# Editing a minibinder against a *Companilactobacillus* phage tail protein

The target is a phage tail protein from *Companilactobacillus*, or possibly one domain of it. The binding site is largely helical and includes a short loop, presenting a mixture of nonpolar, polar and charged side chains. A 63-residue minibinder meets it with two helices.

Target sequence: MSKTQATITFLGKKRIIKKSVKNFRLALEFQKKDVLTQKQSHVKMNEYKELADSDLGNEDNYSAIVDATASLTDISIEQINASLEFIQETLNLSDAEFTKLEELSNEEVAATTAKISNLITNDDTDPKK

Starting binder sequence: NNKIETAEEQIDFLKKIYDRLKERRRRRDDDDDDDDDDDRLMRYIELVMSAIKSVIELYKALV

Structure prediction before any mutation:
């Protein structure tokens, strides 16, 4: 028998996460974005791998290195924002609580995201575990 | 974990570039215009590596 909800303690409050169609969609959307971001990261690293040994005195190579670093930055920011949005929407955070969420470390945000995603998507009644 | 492996590749790439910029700076005259660009890029790379390292350490702890 599947549970209809799970709980998490976040920002000092015990919060209920319903295993609703809304939250399932939010979890799938986050997982899709996460997978696509990992694919983008792989493609970019394959593109950039020879730049690490390129001639730094060549202006085209130097510019490509700056662009590569910026691309990795964009990927990181996209992952952070997706995680923040996912947490906010699944926990129904107020604007004040969202401000406190933004004060947490990247590590804490990532851990909270993974925990919520797992609580929404895992089937606790699967006897094969 | 594919996330850890991908993130470690990003760190390795950035660290290699950082070290090469650092070595290039040691060998060059301080009056070279490129020194300012290298310093800005090195500082930026440090920030990006720090962000990625924080994520790696978390995934290692969860796995």
């Amino acid at each position: 028998m599947s549970k209809t909800q799970a709980t998490i303690t976040f920002l000092g409050k015990k919060r209920i996460i319903k295993k609703s169609v809304k939250n399932f969609r939010l979890a799938l959307e986050f997982q899709k974005k996460d997978v696509l971001t990992q694919k983008q990261s792989h493609v970019k690293m394959n593109e950039y791998k020879e730049l690490a040994d390129s001639d730094l005195g060549n202006e085209d190579n130097y510019s490509a290195i700056v662009d590569a670093t910026a691309s990795l930055t964009d990927i990181s920011i996209e992952q952070i924002n997706a995680s923040l949005e996912f947490i906010q929407e699944t926990l129904n955070l107020s604007d004040a609580e969202f401000t406190k969420l933004e004060e947490l470390s990247n590590e804490e945000v990532a851990a909270t995201t993974a925990k919520i995603s797992n609580l929404i998507t895992n089937d606790d009644t699967d006897p094969k575990k | 974990n594919n996330k850890i492996e991908t993130a470690e590749e990003q760190i390795d790439f950035l660290k290699k570039i950082y070290d090469r910029l650092k070595e290039r700076r040691r060998r060059r005259d301080d009056d070279d215009d490129d020194d300012d660009d290298d310093d800005r890029l090195m500082r930026y790379i440090e920030l990006v590596m720090s962000a990625i390292k924080s994520v790696i350490e978390l995934y290692k702890a969860l796995v």

Every structure and outcome here is a computed prediction, and none comes from an assay. Each design is made from, and compared with, the best one so far, called the working design. Edited residues always belong to the binder.

## Lys3→Ala and Ser54→Ala

With Lys3→Ala and Ser54→Ala, predicted binding is essentially unchanged. In the first helix, Ala3 still touches target Gln38 but loses the lysine's salt bridge to target Asp34. In the second, residue 54 moves its contact from target Glu107 to Asn106, and binder Leu62 gains target Ala114. The salt bridge appears dispensable, although the new contacts could mask its loss. Neither edit is kept.

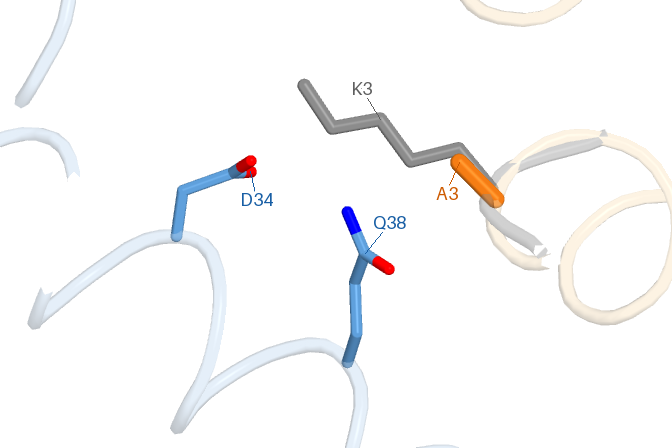
Lys3→Ala beside target Asp34 and Gln38, with the old side chain in gray, the new one in orange and target residues in blue. Throughout, dashed lines are the polar contacts of just the one model drawn; some don't hold up in repeat predictions, and the text doesn't count them.

## Lys3→Tyr and Lys16→Trp

The predicted effect of Lys3→Tyr with Lys16→Trp is, in short, much worse. The lysines form salt bridges to target Asp34 and Asp53, respectively, and the variant has no reliable placement. Since the preceding design tolerates losing the first bridge, aromatic bulk or loss of the second is the likelier cause. Both edits are discarded.

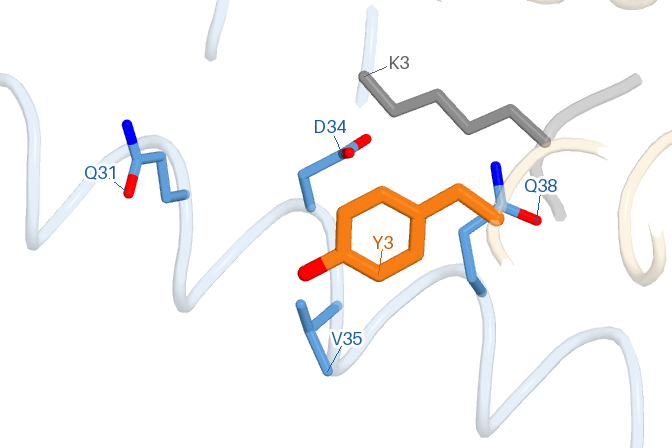
Lys3→Tyr near target Gln31, Asp34, Val35 and Gln38.

## Val48→Leu, Ser54→His and Leu58→Trp

Together, Val48→Leu, Ser54→His and Leu58→Trp leave predicted binding about as it is. Along the second helix, Leu48 rests on target Leu72 and Thr73, whereas valine only grazes the surface. Trp58 trades contact with target Glu107 for Ala114 and hydrogen-bonds to the backbone of target Ala110. His54, however, largely loses the serine's contact with Glu107. Gains and losses may cancel, and the starting binder remains the working design.

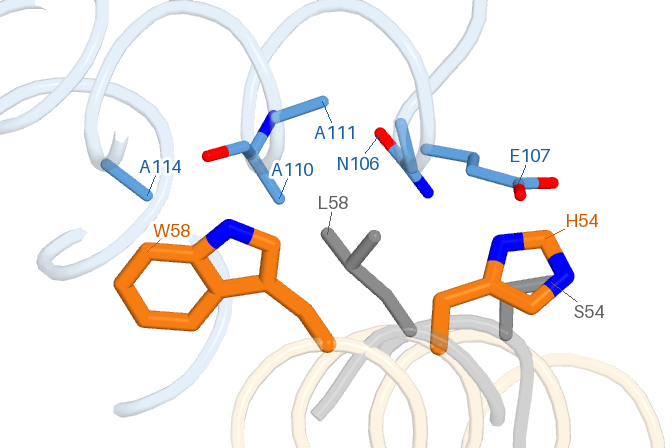
Leu58→Trp and Ser54→His with target Asn106, Glu107, Ala110, Ala111 and Ala114.

## Leu21→Lys, Arg24→Tyr and Asp38→Gly

With Leu21→Lys, Arg24→Tyr and Asp38→Gly, the binder's predicted hold loosens sharply. Leu21 and Arg24 originally lie against target Leu56, with the arginine hydrogen-bonding to its backbone, while Asp38 hydrogen-bonds to target Tyr62. No dependable arrangement emerges for the variant, plausibly because three neighboring supports change at once. None of the edits is retained.

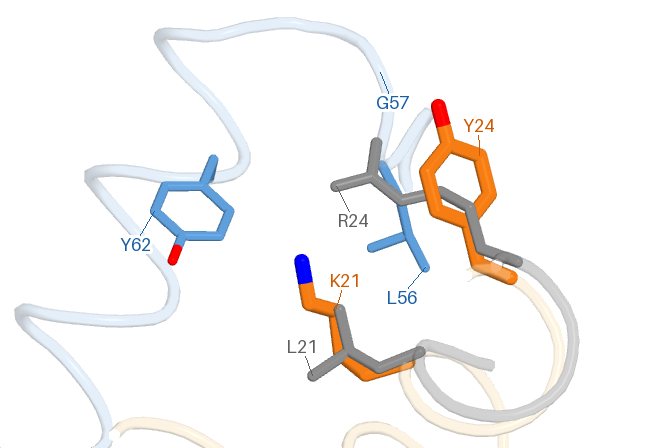
Arg24→Tyr and Leu21→Lys near target Leu56, Gly57 and Tyr62.

## Asp38→Glu, Ala51→Tyr and Leu58→Lys

For the variant carrying Asp38→Glu, Ala51→Tyr and Leu58→Lys, predicted affinity falls. The longer Glu38 loses the hydrogen bonds to target Tyr62. Tyr51 reaches target Ser76, Gln79 and Ile80, where alanine only brushed Asn106, and Lys58 pairs with target Asp34 in place of binder Lys3. The binder shifts, and its Gln10 loses a hydrogen bond to target Ser41. The new contacts seem not to repay this disturbance, and the edits are dropped.

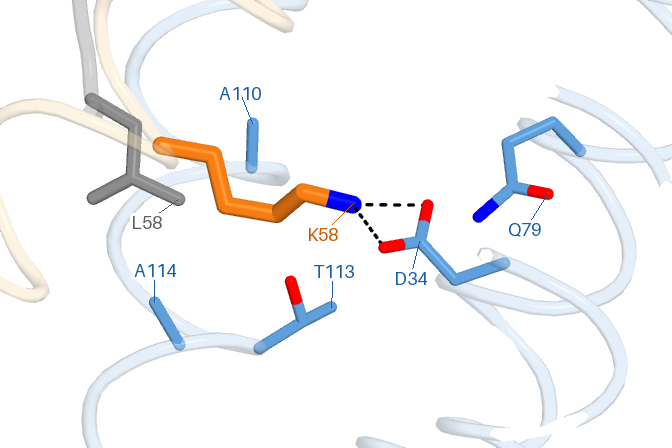
Leu58→Lys with target Asp34, Gln79, Ala110, Thr113 and Ala114, the old binder laid onto the new pose.

## Arg20→Gln and Leu21→Trp

The result of Arg20→Gln and Leu21→Trp is that predicted binding deteriorates severely. Arg20 normally hydrogen-bonds to the backbone of target Ala52 and Ser54, and both it and Leu21 touch target Leu56. The variant cannot be positioned with confidence. Glutamine may be too short to reach those backbone groups, or tryptophan too large beside the loop. The working design stands.

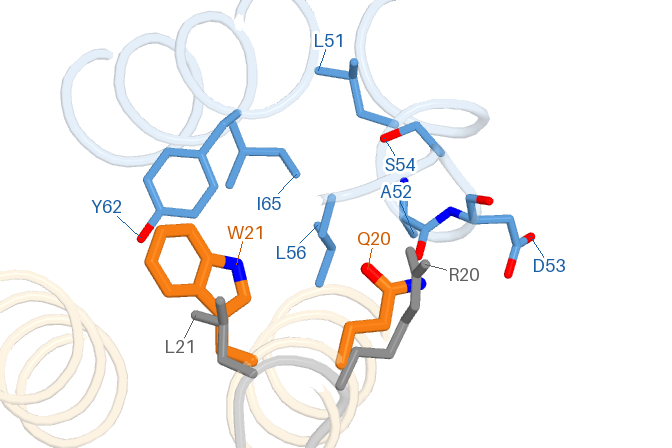
Arg20→Gln and Leu21→Trp laid onto the earlier pose, near target Ala52, Ser54, Leu56 and Tyr62.

## Arg24→Pro and Ile45→Met

With Arg24→Pro and Ile45→Met, predicted binding is greatly weakened relative to the working design. Ile45 scarcely reaches target Thr69, whereas Arg24 contacts target Leu56 and Tyr62. The variant's placement is uncertain. Proline is the stronger suspect, since it removes the arginine's hydrogen bond and tends to break helices. Neither edit is kept.

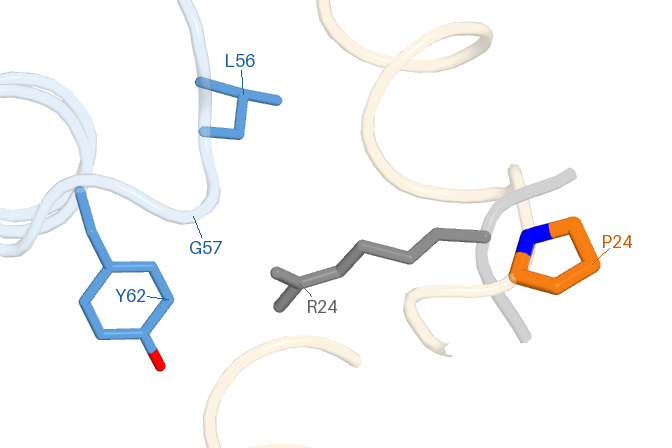
Arg24→Pro near target Leu56, Gly57 and Tyr62.

## Glu9→Met and Leu58→Phe

In a word, the prediction for Glu9→Met with Leu58→Phe is better. Glu9, in the first helix, hardly meets target His42 and Met45, but the flexible, nonpolar methionine settles against both. Phe58 keeps the leucine's partners, target Glu107, Ala110 and Ala111, and offers them a broader face. Either edit could contribute by burying more nonpolar surface, and both enter the working design.

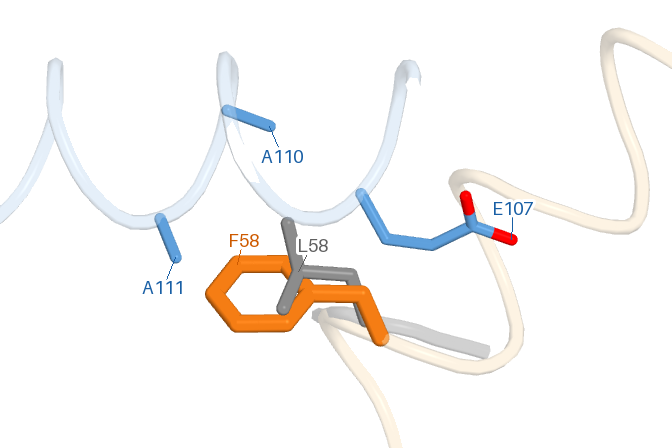
Leu58→Phe against target Glu107, Ala110 and Ala111.

## Lys3→Ala, Tyr44→Leu and Val63→Gln

The combination of Lys3→Ala, Tyr44→Leu and Val63→Gln is predicted to strengthen binding. Ala3 again gives up the bridge to target Asp34. Leu44 keeps target Thr69 but loses the tyrosine's contact with Ala70 and hydrogen bond to Thr73. Neither valine nor glutamine at the binder's tip makes a consistent contact.

Elsewhere, binder Thr6, Leu41 and Val48 gain target His42, Thr69 and Leu72, respectively, while other contacts lapse, including that of binder Met9 with target Met45. A smaller residue 44 may let the helices reseat, but the contacts do not clearly explain the gain. All three edits are carried forward.

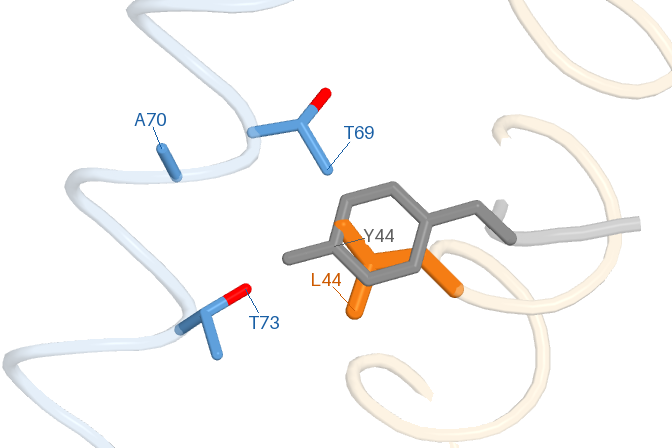
Tyr44→Leu beside target Thr69, Ala70 and Thr73.

## Ala3→Asn and Leu44→Asn

With Ala3→Asn and Leu44→Asn, the predicted grip on the target loosens greatly. Ala3 rests on target Gln38 and Leu44 on target Thr69, and the variant finds no trustworthy pose. Asparagine favors helices less than either residue, and at position 44 it lacks the nonpolar surface that leucine and tyrosine share. Either effect could be responsible, and both edits are dropped.

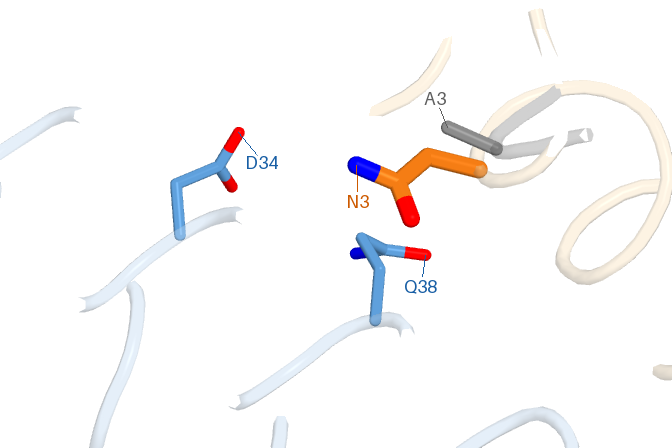
Ala3→Asn laid onto the earlier pose, near target Asp34 and Gln38.

## Leu14→Phe and Leu21→Lys

For the Leu14→Phe and Leu21→Lys variant, predicted affinity falls steeply. The binder adopts a different pose, with residue 14 leaving target Leu72 for Tyr48. Lys21 loses even the leucine's light contact with target Leu56 and Tyr62. The ring may not fit the leucine's space, and a charge may be unwelcome at position 21, though lysine is never tested there alone. The working design is retained.

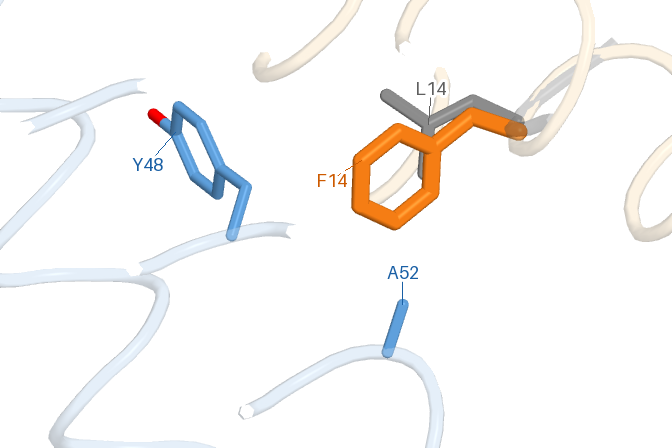
Leu14→Phe with target Tyr48 and Ala52, the old binder laid onto the new pose.

## Arg20→His and Ser54→Gln

Under Arg20→His and Ser54→Gln, predicted binding deteriorates drastically. Binder Ser54 touches target Asn106 and hydrogen-bonds to Glu107 in the working design, while Arg20 binds the backbone at the target loop. The variant has no convincing placement. Because earlier designs tolerate alanine and histidine at position 54, losing the arginine's reach is the more probable cause. Neither edit is adopted.

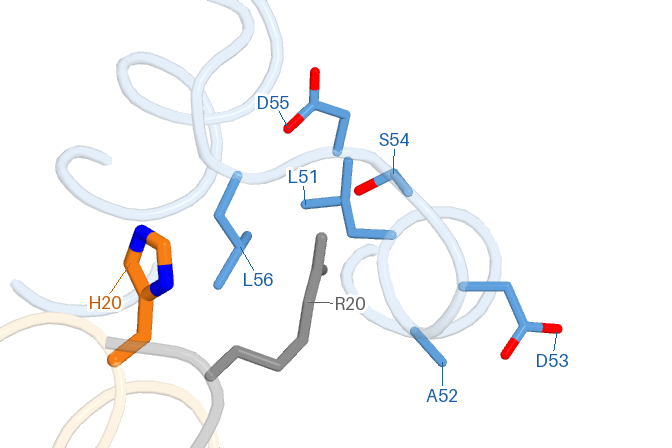
Arg20→His beside the target stretch from Leu51 to Leu56.

## Leu41→Pro and Phe58→Leu

With Leu41→Pro and Phe58→Leu, predicted binding is much weaker than in the working design. Leu41 lies on target Tyr62, Val66 and Thr69, and Phe58 by now sits among target Phe30, Ala110, Thr113 and Ala114. No reliable complex is obtained. The starting binder docks with Leu58, which points to proline distorting the second helix and removing its nonpolar contact. Both edits are discarded.

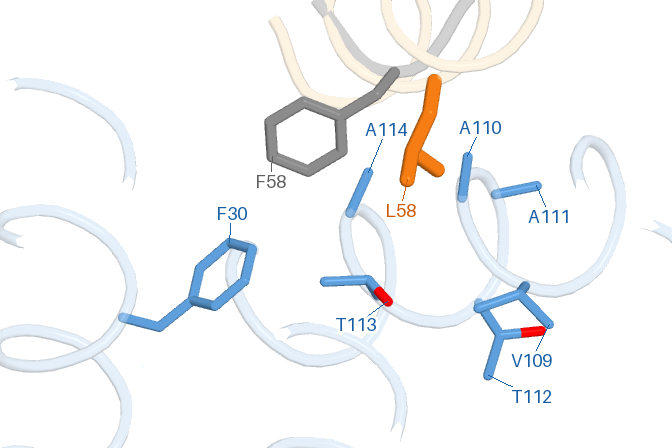
Phe58→Leu laid onto the earlier pose, near target Phe30 and the stretch from Val109 to Ala114.

## Val48→Thr and Val55→Gln

The prediction for Val48→Thr with Val55→Gln is, in a word, better. Threonine resembles valine in shape, keeping contact with target Leu72 and Thr73 while its hydroxyl adds a hydrogen bond to Thr73. The longer Gln55 lies against target Gln79, which valine barely reaches. Binder Met9, Leu14 and Leu44 also gain target Met45, Thr69 and Thr73, respectively. The benefit may be spread across these contacts, and both edits join the working design.

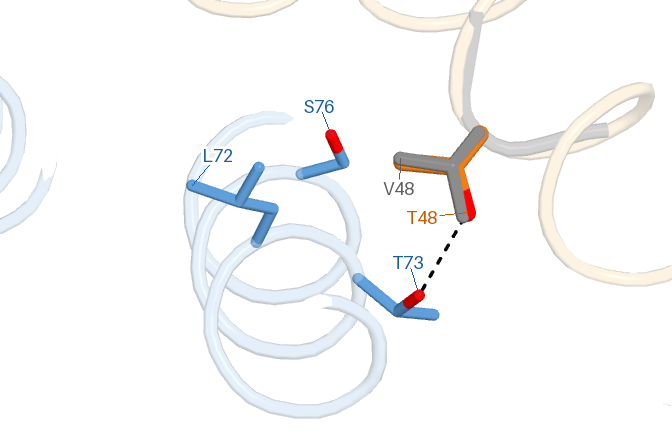
Val48→Thr beside target Leu72, Thr73 and Ser76.

## Thr48→Leu, Ser54→Thr and Gln63→Val

Taken together, Thr48→Leu, Ser54→Thr and Gln63→Val leave predicted binding roughly as it is. Leu48 keeps target Leu72 and Thr73 without the hydrogen bond, while Thr54 adds one to target Glu107. Val63 loses the hold on target Asn118 that Gln63 has acquired, and binder Leu14 and Leu44 shed contacts. Neither lost hydrogen bond appears essential, although the new one may compensate. The edits are not kept.

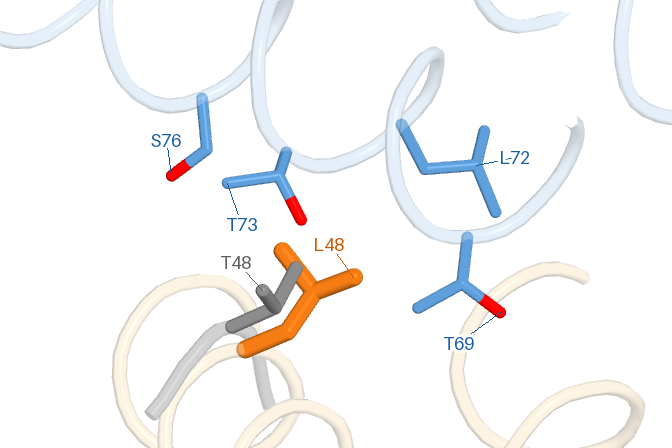
Thr48→Leu with target Thr69, Leu72, Thr73 and Ser76.

## Ile17→Thr and Arg24→Gln

With Ile17→Thr and Arg24→Gln, the binder's predicted hold loosens. The smaller Thr17 keeps target Ile65 but loses Ala52. Gln24 only skims target Leu56 and Gly57, without the arginine's hydrogen bond to the backbone. New contacts from binder Phe13, Arg20 and Leu21 apparently fail to make up for the two shortened side chains, and the working design stays.

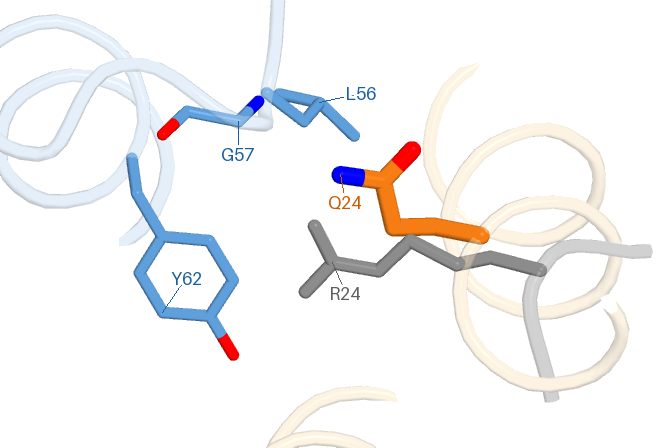
Arg24→Gln near target Leu56, Gly57 and Tyr62.

## The resulting design

The best design carries Lys3→Ala, Glu9→Met, Tyr44→Leu, Val48→Thr, Val55→Gln, Leu58→Phe and Val63→Gln. Its interface is modelled with confidence, and it is predicted to bind far better than the starting binder.

Final binder sequence: NNAIETAEMQIDFLKKIYDRLKERRRRRDDDDDDDDDDDRLMRLIELTMSAIKSQIEFYKALQ

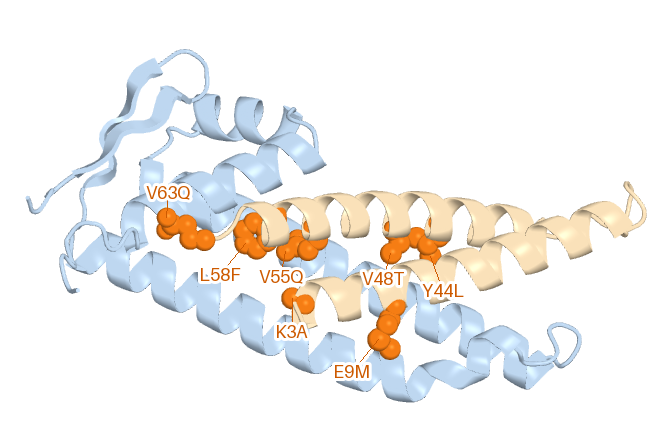
The final complex, with the target in pale blue, the binder in pale orange and side chains that differ from the start as orange spheres.

## What the target asks of a binder

Because every edit is tested in combination, preferences at single positions are inferences. On the binder's first helix, the predictions favor nonpolar Met9, Phe13, Leu14 and Ile17 over the target surface formed by Met45, Tyr48, Ala52, Ile65 and Leu72. Binder Gln10 adds a hydrogen bond to target Ser41, and Lys16 a salt bridge to target Asp53. The target loop appears to need the long hydrogen-bond donors Arg20 and Arg24, with leucine at binder position 21.

On the second helix, the predictions favor Asp38 against target Tyr62, Leu41 and Leu44 against target Thr69, Gln55 beside target Gln79, and Phe58 near target Phe30, Ala110 and Ala114. Binder position 48 accepts threonine or leucine, position 54 tolerates several side chains, and position 3 needs no charge.

The predictions disfavor designs that put proline in either helix, replace Arg20 or Arg24, introduce asparagine at positions 3 and 44 together, or place larger rings or new charges at positions 14 and 21.